# Fitting a minibinder to a helix-and-loop patch of a glyoxalase

The binder covered a patch on a glyoxalase from Gammaproteobacteria made up of one helix, the end of a second helix and several nearby loops. It was an 81-residue helical minibinder that approached this surface mainly with its own helices 2 and 3. All structures and binding outcomes here were computed, and none was measured.

Target sequence: MIEINGIAHLGIRIANFDRSIGFYRSLGFELTRDDPAEGVVVLSHPSGVVLNLLDSATSDNGNRNILMDEEQLYPGLTHIALQVADIVTAQREITALGLVITEGPVRFGDGSVSIFFRDPDRNVIELTQPQDNTI

Starting binder: QEFEELVEYYAEEYGEDMLYFYIYSIADALAEGDYEQFERFLRVLLKAGFSVEDIEELLRELGLEEYLSEFEEEAKEFLEQ

Predicted complex (target, then binder):
Amino acid sequence: MIEINGIAHLGIRIANFDRSIGFYRSLGFELTRDDPAEGVVVLSHPSGVVLNLLDSATSDNGNRNILMDEEQLYPGLTHIALQVADIVTAQREITALGLVITEGPVRFGDGSVSIFFRDPDRNVIELTQPQDNTI
Amino acid sequence: QEFEELVEYYAEEYGEDMLYFYIYSIADALAEGDYEQFERFLRVLLKAGFSVEDIEELLRELGLEEYLSEFEEEAKEFLEQ
């Protein structure tokens, strides 16, 4: 019926464009569109990941994630997972940037290994290394 | 002029937009009273070669002058540790 061919982008409402652009560029994203009239900045990664940063926020909620920083575990979109080839290198780079790894390294049942940290608006970012081919 | 040369050097090594991320993050940390975040990002900039005075100039350029007094006070306390 409906044929979905992939993810087009992730929309992120942000508090400050320069802050978020700088952060995502540190992860290898590039600014590919700046549209002040529509209040959107598009960041694109060579892997094909696309972020739409949106200026429609009316409050930063005290720099807290309205889902993940609550004591109650409400349903919702919890995080973005970005795939990396080498989690040890990724962990080293994140730490060198002054960012806090909030969880990990964690090995999951499928053999993947992940670390977690926050973007400037406290959105949860996962970097995950899939299990290597054992053949 | 000297300041502009330091920014150009940083842009070659790390990217100028990462510099703005750190400056806004320092301002956010001061606004929140999050001194651990303040010190982490201050340390990154100091290790990159920025002085306290350079960071104050960046705060001015980004329209963050309201944080200058608190920044100077907290940076002094950090450096005295």

Each variant was built on, and compared with, the best design up to that point, which I call the reference. Mutations always refer to the binder.

## Binder helix 2 and its partners

The first variant was M18V. The binder's methionine, in helix 2, had rested on target S26. Upon M18V, the complex was predicted to form far more readily, and this became the reference. The valine touched both R25 and S26 of the target. Elsewhere, binder Q37 gained a hydrogen bond to the backbone of target G98, while binder D17 came close to the like-charged target D18. A compact side chain probably let the binder settle better across the patch.

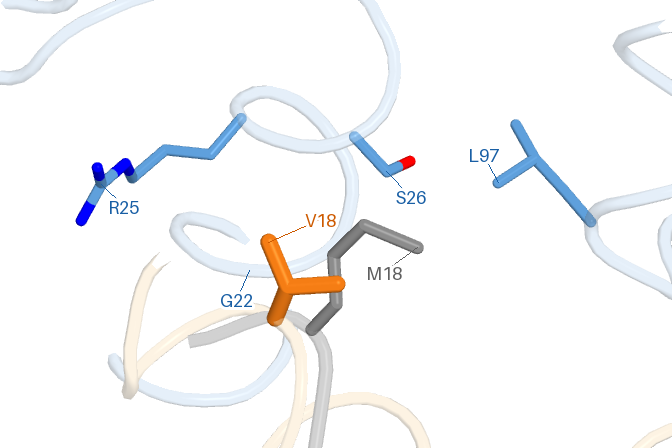
M18V near target R25 and S26, with the old side chain in gray, the new one in orange and target residues in blue. In every panel, a dashed line is a polar contact in that particular model; the description keeps to bonds found in a majority of the models.

V18I added one carbon to the valine that lay against target R25 and S26. The predicted effect on binding was strongly negative, so valine stayed. Isoleucine reached only S26, binder F21 lost target R19, and Q37 lost its hydrogen bond, although binder R40 traded its packing on target G98 for a backbone hydrogen bond. Since methionine and isoleucine both trailed valine, I infer that this spot had little room for anything longer.

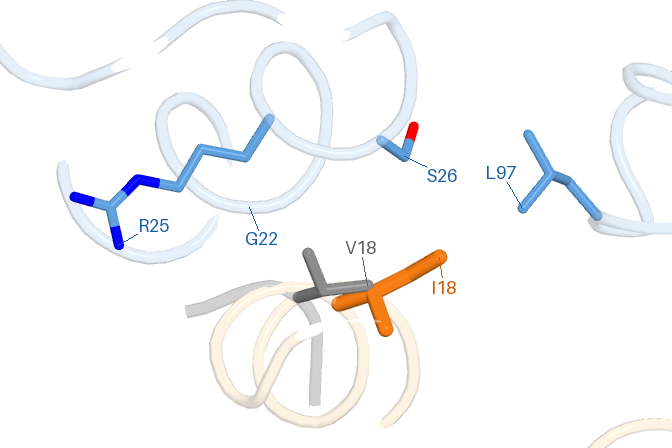
V18I beside target G22, R25, S26 and L97.

F21I/Y22R/R40Q changed three contacts at once. Binder F21 had covered target R19, G22, F23 and P120, Y22 had packed against target L97 and hydrogen-bonded to its backbone, and R40 in helix 3 had lain along target G98 and V100. I flagged this variant as probably far looser than the reference, and it was dropped. The prediction gave no reliable placement for the binder. Losing two aromatic rings could have removed much of the contact surface, but no single mutation can be blamed.

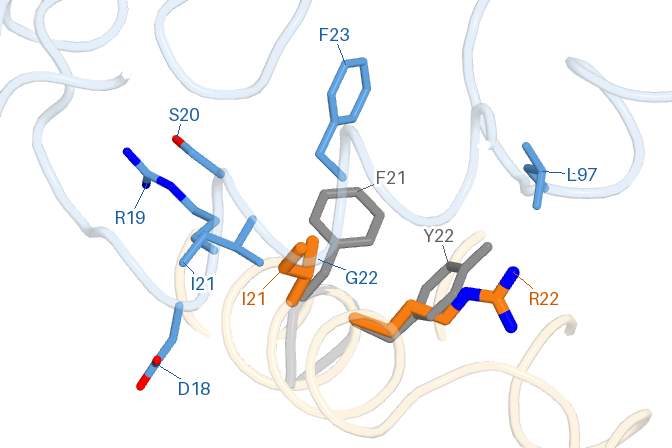
F21I and Y22R laid onto the earlier design's pose, near target R19, G22, F23 and L97.

## Polar contacts and the ring at position 21

In E32Q/L62K, the binder's glutamate had leaned on target N63, while the leucine in helix 4 had made no lasting target contact. Of the two designs, the better predicted binder was the variant, which became the reference. Q32 kept the packing and added a hydrogen bond to N63, and K62 formed a salt bridge with target D18. An amide can both donate and accept hydrogen bonds, and lysine complements aspartate, so either mutation or both could have helped.

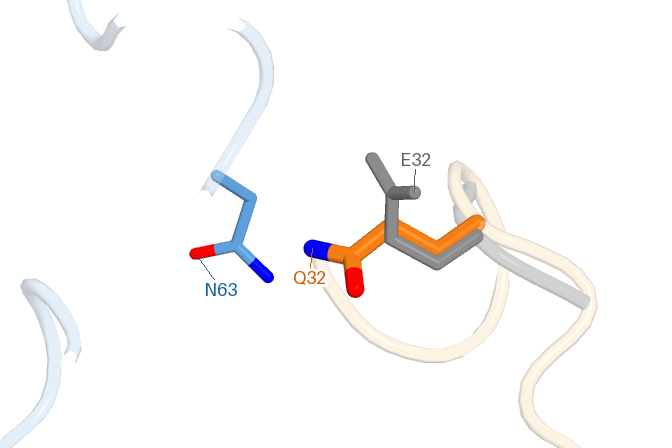
E32Q next to target N63.

Next came D17N/F21R/Q32F. Binder D17 had touched target I21 and formed a salt bridge with R25, close to the negative D18. F21 had sat over target G22 and its neighbors, and Q32 had hydrogen-bonded to N63. In terms of predicted binding, the variant was far inferior to the reference and was discarded. With no dependable bound structure, the cause remained uncertain. One plausible problem was placing arginine against a partly hydrophobic surface that already carried the target's positive R19.

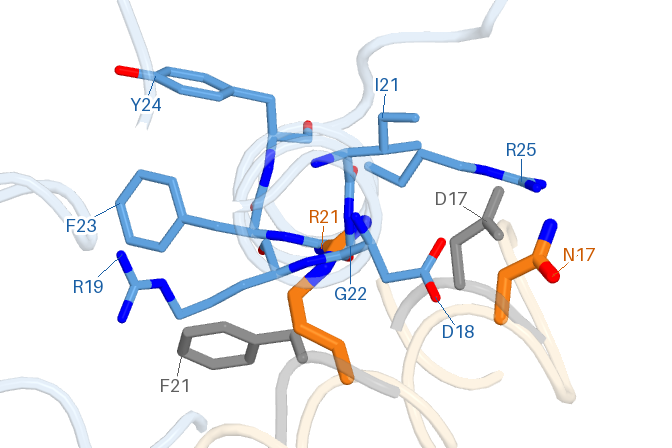
F21R and D17N laid onto the earlier design's pose, near target D18, R19, G22, F23 and R25.

F21P/D28Q/K62H replaced the same ring along with two salt bridges, binder D28 to target R19 and binder K62 to target D18. Relative to the reference, it greatly weakened the predicted association and was not kept. Again the binder could not be placed with confidence. Proline lacks the backbone hydrogen that a helix needs and may have distorted helix 2, although the two charge changes could also have contributed.

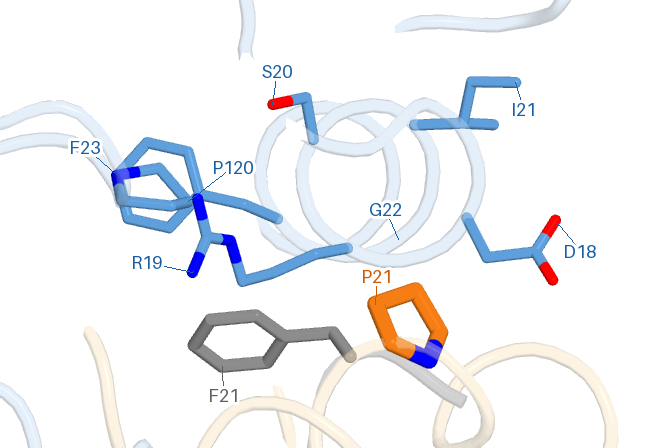
F21P laid onto the earlier design's pose, near target R19, G22, F23 and P120.

## The beginning of helix 2

D17S alone removed the aspartate that touched target I21, paired with R25 and sat near D18. Upon this mutation, the complex was predicted to form about as readily, so the reference stood. The serine retained only the I21 contact. Giving up an attraction and a repulsion together may have roughly cancelled out.

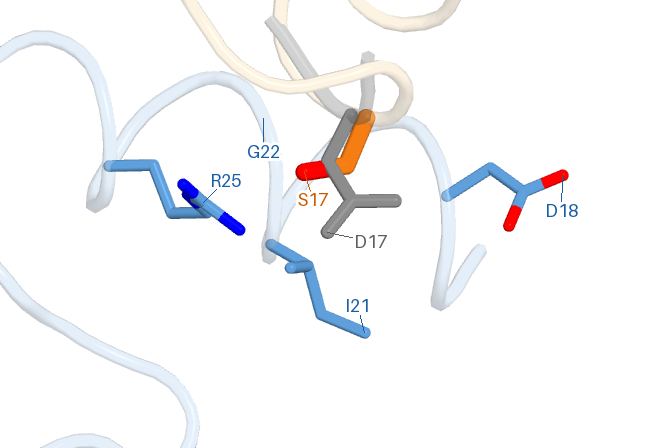
D17S among target D18, I21, G22 and R25.

L6K/D17S/A29L combined that mutation with two at positions that had no consistent target contact, L6 in helix 1 and A29 in helix 2. The predicted effect on binding was positive, and all three were carried forward. S17 only grazed the target, K6 and L29 made no regular contact, and binder Y22 lost its packing on target L97. These contacts did not explain the gain. Because D17S alone was neutral, the other mutations probably mattered, perhaps through the binder's own fold or charge.

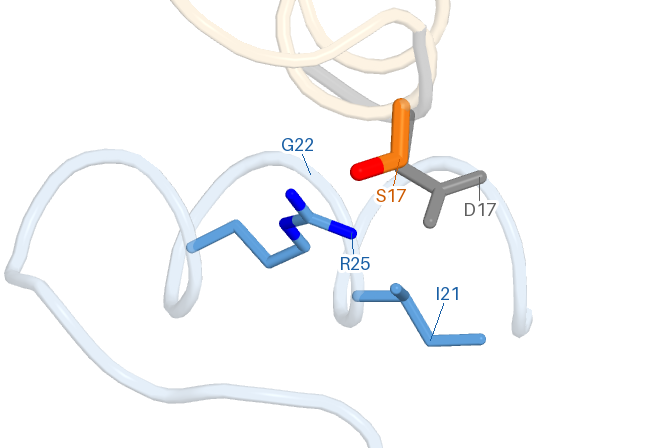
D17S, from the L6K/D17S/A29L variant, near target I21, G22 and R25.

## The aromatic residues and the target's G98 loop

F21W/E66K enlarged the ring that covered target R19, G22, F23 and P120, and reversed a charge in helix 5 that had no stable target partner. I flagged it as probably tighter than the reference, which it replaced. W21 kept R19, G22 and F23 and, in place of P120, reached S26, L97 and L99. Glycine's missing side chain leaves room for a flat ring, and the larger indole apparently spanned both target helices. K66 made no persistent contact, which made tryptophan the likelier cause, though it was not tested alone.

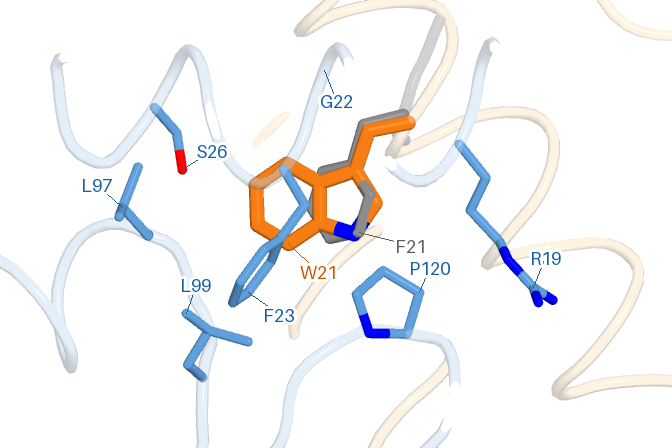
F21W among target R19, G22, F23, S26, L97, L99 and P120.

Q37H/V44I altered binder helix 3, where Q37 had hydrogen-bonded to the backbone of target G98 and V44 had just brushed A96, L97 and G98. Of the two designs, the reference was the better predicted binder by a wide margin, and it stayed. H37 kept the hydrogen bond and added target V100, and I44 packed against L97. However, binder W21 lost L97 and Q32 lost N63 entirely. Extra bulk on helix 3 may have nudged helix 2 out of position.

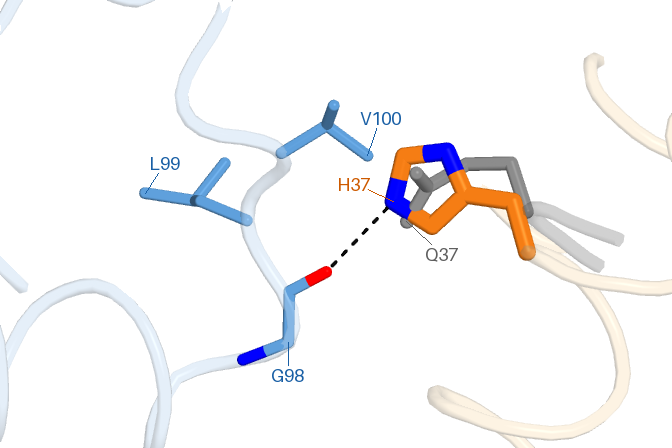
Q37H beside target G98, L99 and V100.

W21Y/Y24F changed the broadly packed tryptophan and the binder tyrosine that lay against target N16, D18 and R19. In terms of predicted binding, this made the binder far inferior, and it was set aside. Y21 touched only target R19, G22 and F23, and F24 only D18. The smaller ring at 21 and the missing hydroxyl at 24, on a polar part of the target, were both plausible costs.

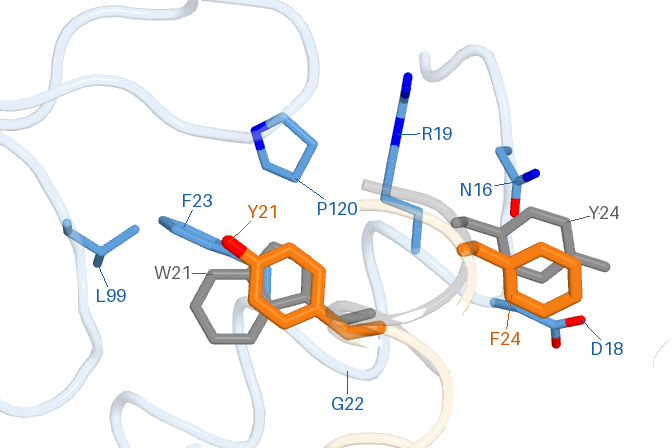
W21Y and Y24F near target N16, D18, R19, G22 and F23.

W21F/D54Y restored phenylalanine where tryptophan had reached across to target L97, and changed a helix 4 aspartate with no regular target contact. Relative to the reference, it sharply weakened the predicted association, so tryptophan stayed. F21 regained P120 but lost S26 and L97, while binder S17 picked up a hydrogen bond to target R25. This again suggested that the indole's reach mattered, although Y54 could have acted indirectly without settling on the target.

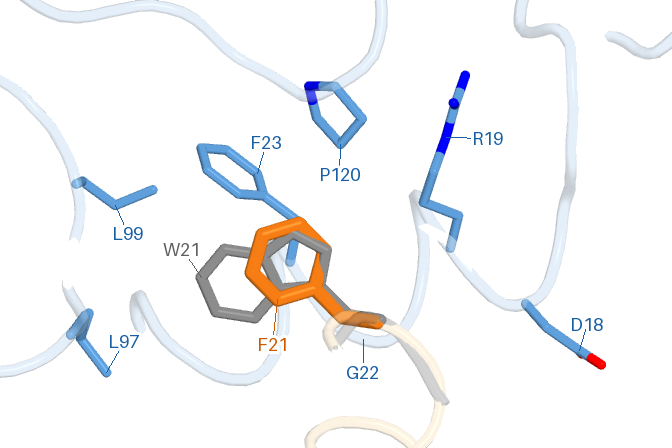
W21F near target R19, G22, F23, L97, L99 and P120.

In Y14T/Y24Q/V44Q, binder Y14 in helix 1 had skimmed target R25, Y24 had covered N16, D18 and R19, and V44 had lightly touched A96 through G98. Upon these mutations, the complex was predicted to form far less readily, and they were dropped. No trustworthy bound arrangement emerged. Y24 had the most substantial contacts to lose, but three polar replacements might also have loosened the binder's own packing.

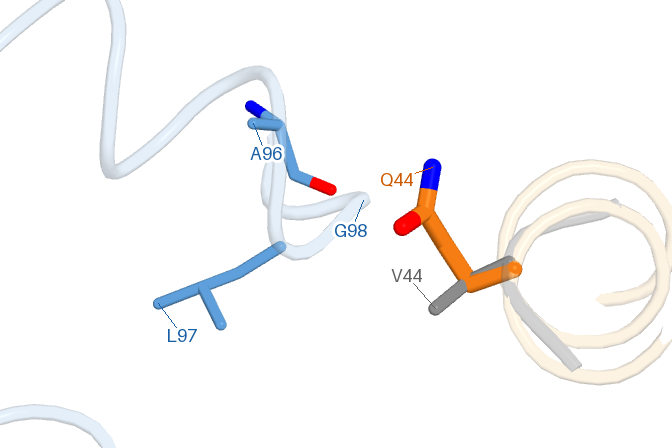
V44Q laid onto the earlier design's pose, beside target A96, L97 and G98.

## Around the rim of the patch

G15Q/S17F enlarged two small binder residues. G15, in the loop before helix 2, had barely met target R25, and S17 had grazed D18, I21, G22 and R25. The predicted effect on binding was negative, and the reference was unchanged. F17 packed against I21 and R25, while Q15 made no lasting contact. The ring's contacts did not account for the decline. Possibly the loop needed glycine's flexibility, or the ring was too bulky here.

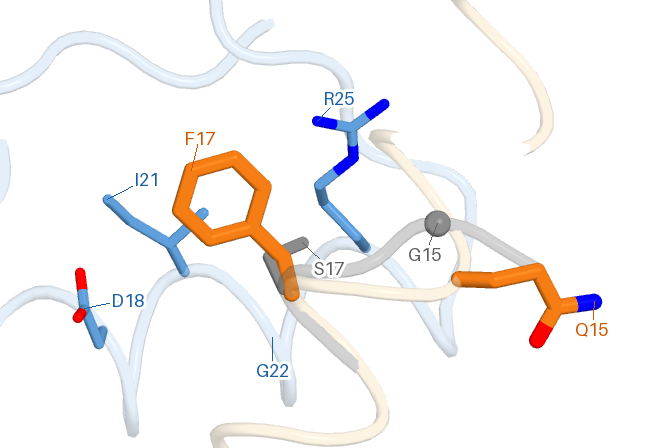
S17F and G15Q near target D18, I21, G22 and R25.

D28N neutralized the binder aspartate that formed a salt bridge with target R19. I flagged it as probably indistinguishable from the reference, and it was not adopted. N28 only brushed R19 and N63, while binder Y24 gained a hydrogen bond to target D18. Either that bond compensated, or the salt bridge had contributed little, as is common when water competes for both charges.

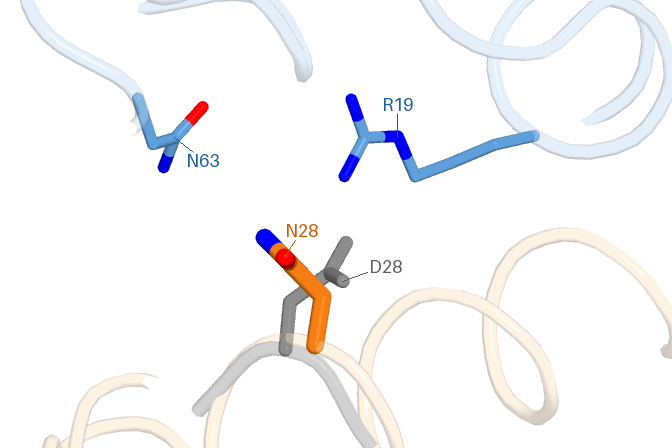
D28N near target R19 and N63.

R40H shortened the helix 3 arginine that lay against target V100. Of the two designs, the reference was by far the better predicted binder, so arginine stayed. The histidine touched G98 instead. Arginine's long, flexible chain probably followed this loop better than a short ring could, though its positive charge may also have mattered.

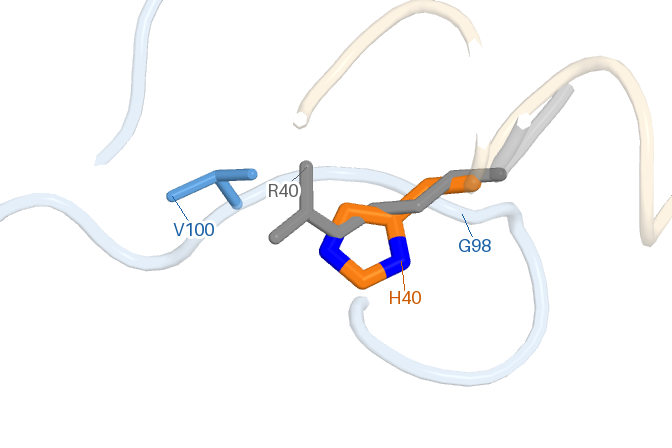
R40H beside target G98 and V100.

## The whole interface

The best design was the reference established by F21W/E66K. It carried L6K/D17S/M18V/F21W/A29L/E32Q/L62K/E66K and was predicted to bind far better than the starting binder, with a confidently modelled interface.

Final binder: QEFEEKVEYYAEEYGESVLYWYIYSIADLLAQGDYEQFERFLRVLLKAGFSVEDIEELLREKGLEKYLSEFEEEAKEFLEQ

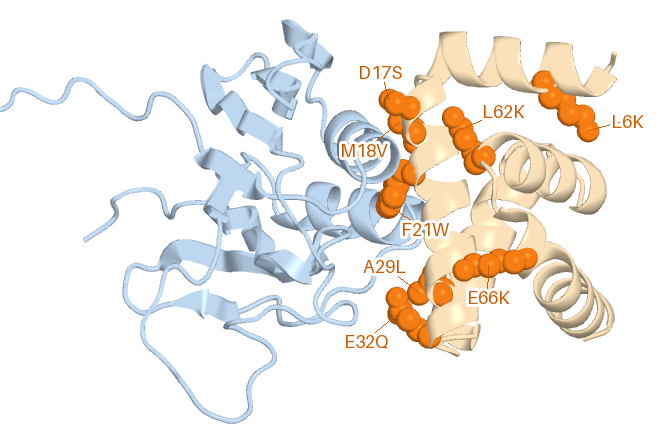
The final complex, with the target in pale blue, the binder in pale orange and side chains that differ from the start as orange spheres.

The predictions favored a large, flat aromatic at binder position 21, with tryptophan covering target G22 and F23 and reaching L97 and L99. Beside it they favored a compact valine at 18 against target R25 and S26. The best design also kept Y24 over target N16, D18 and R19, and Q32 hydrogen-bonded to N63, although neither was tested alone.

Along the target's L97 to V100 stretch, the favored arrangement had binder Y22 and Q37 hydrogen-bonding to backbone, F41 against G98 and L99, and a long arginine at 40 on V100. Salt bridges seemed more negotiable, since those at binder 17 and 28 could each be removed with little predicted change, and the one from K62 was not among the final contacts.

The clearest things to avoid were a longer side chain at 18 and histidine at 40. In combination with other mutations, the predictions also disfavored smaller or non-aromatic residues at 21, replacing Y24, and extra bulk at 15 and 17 or at 37 and 44.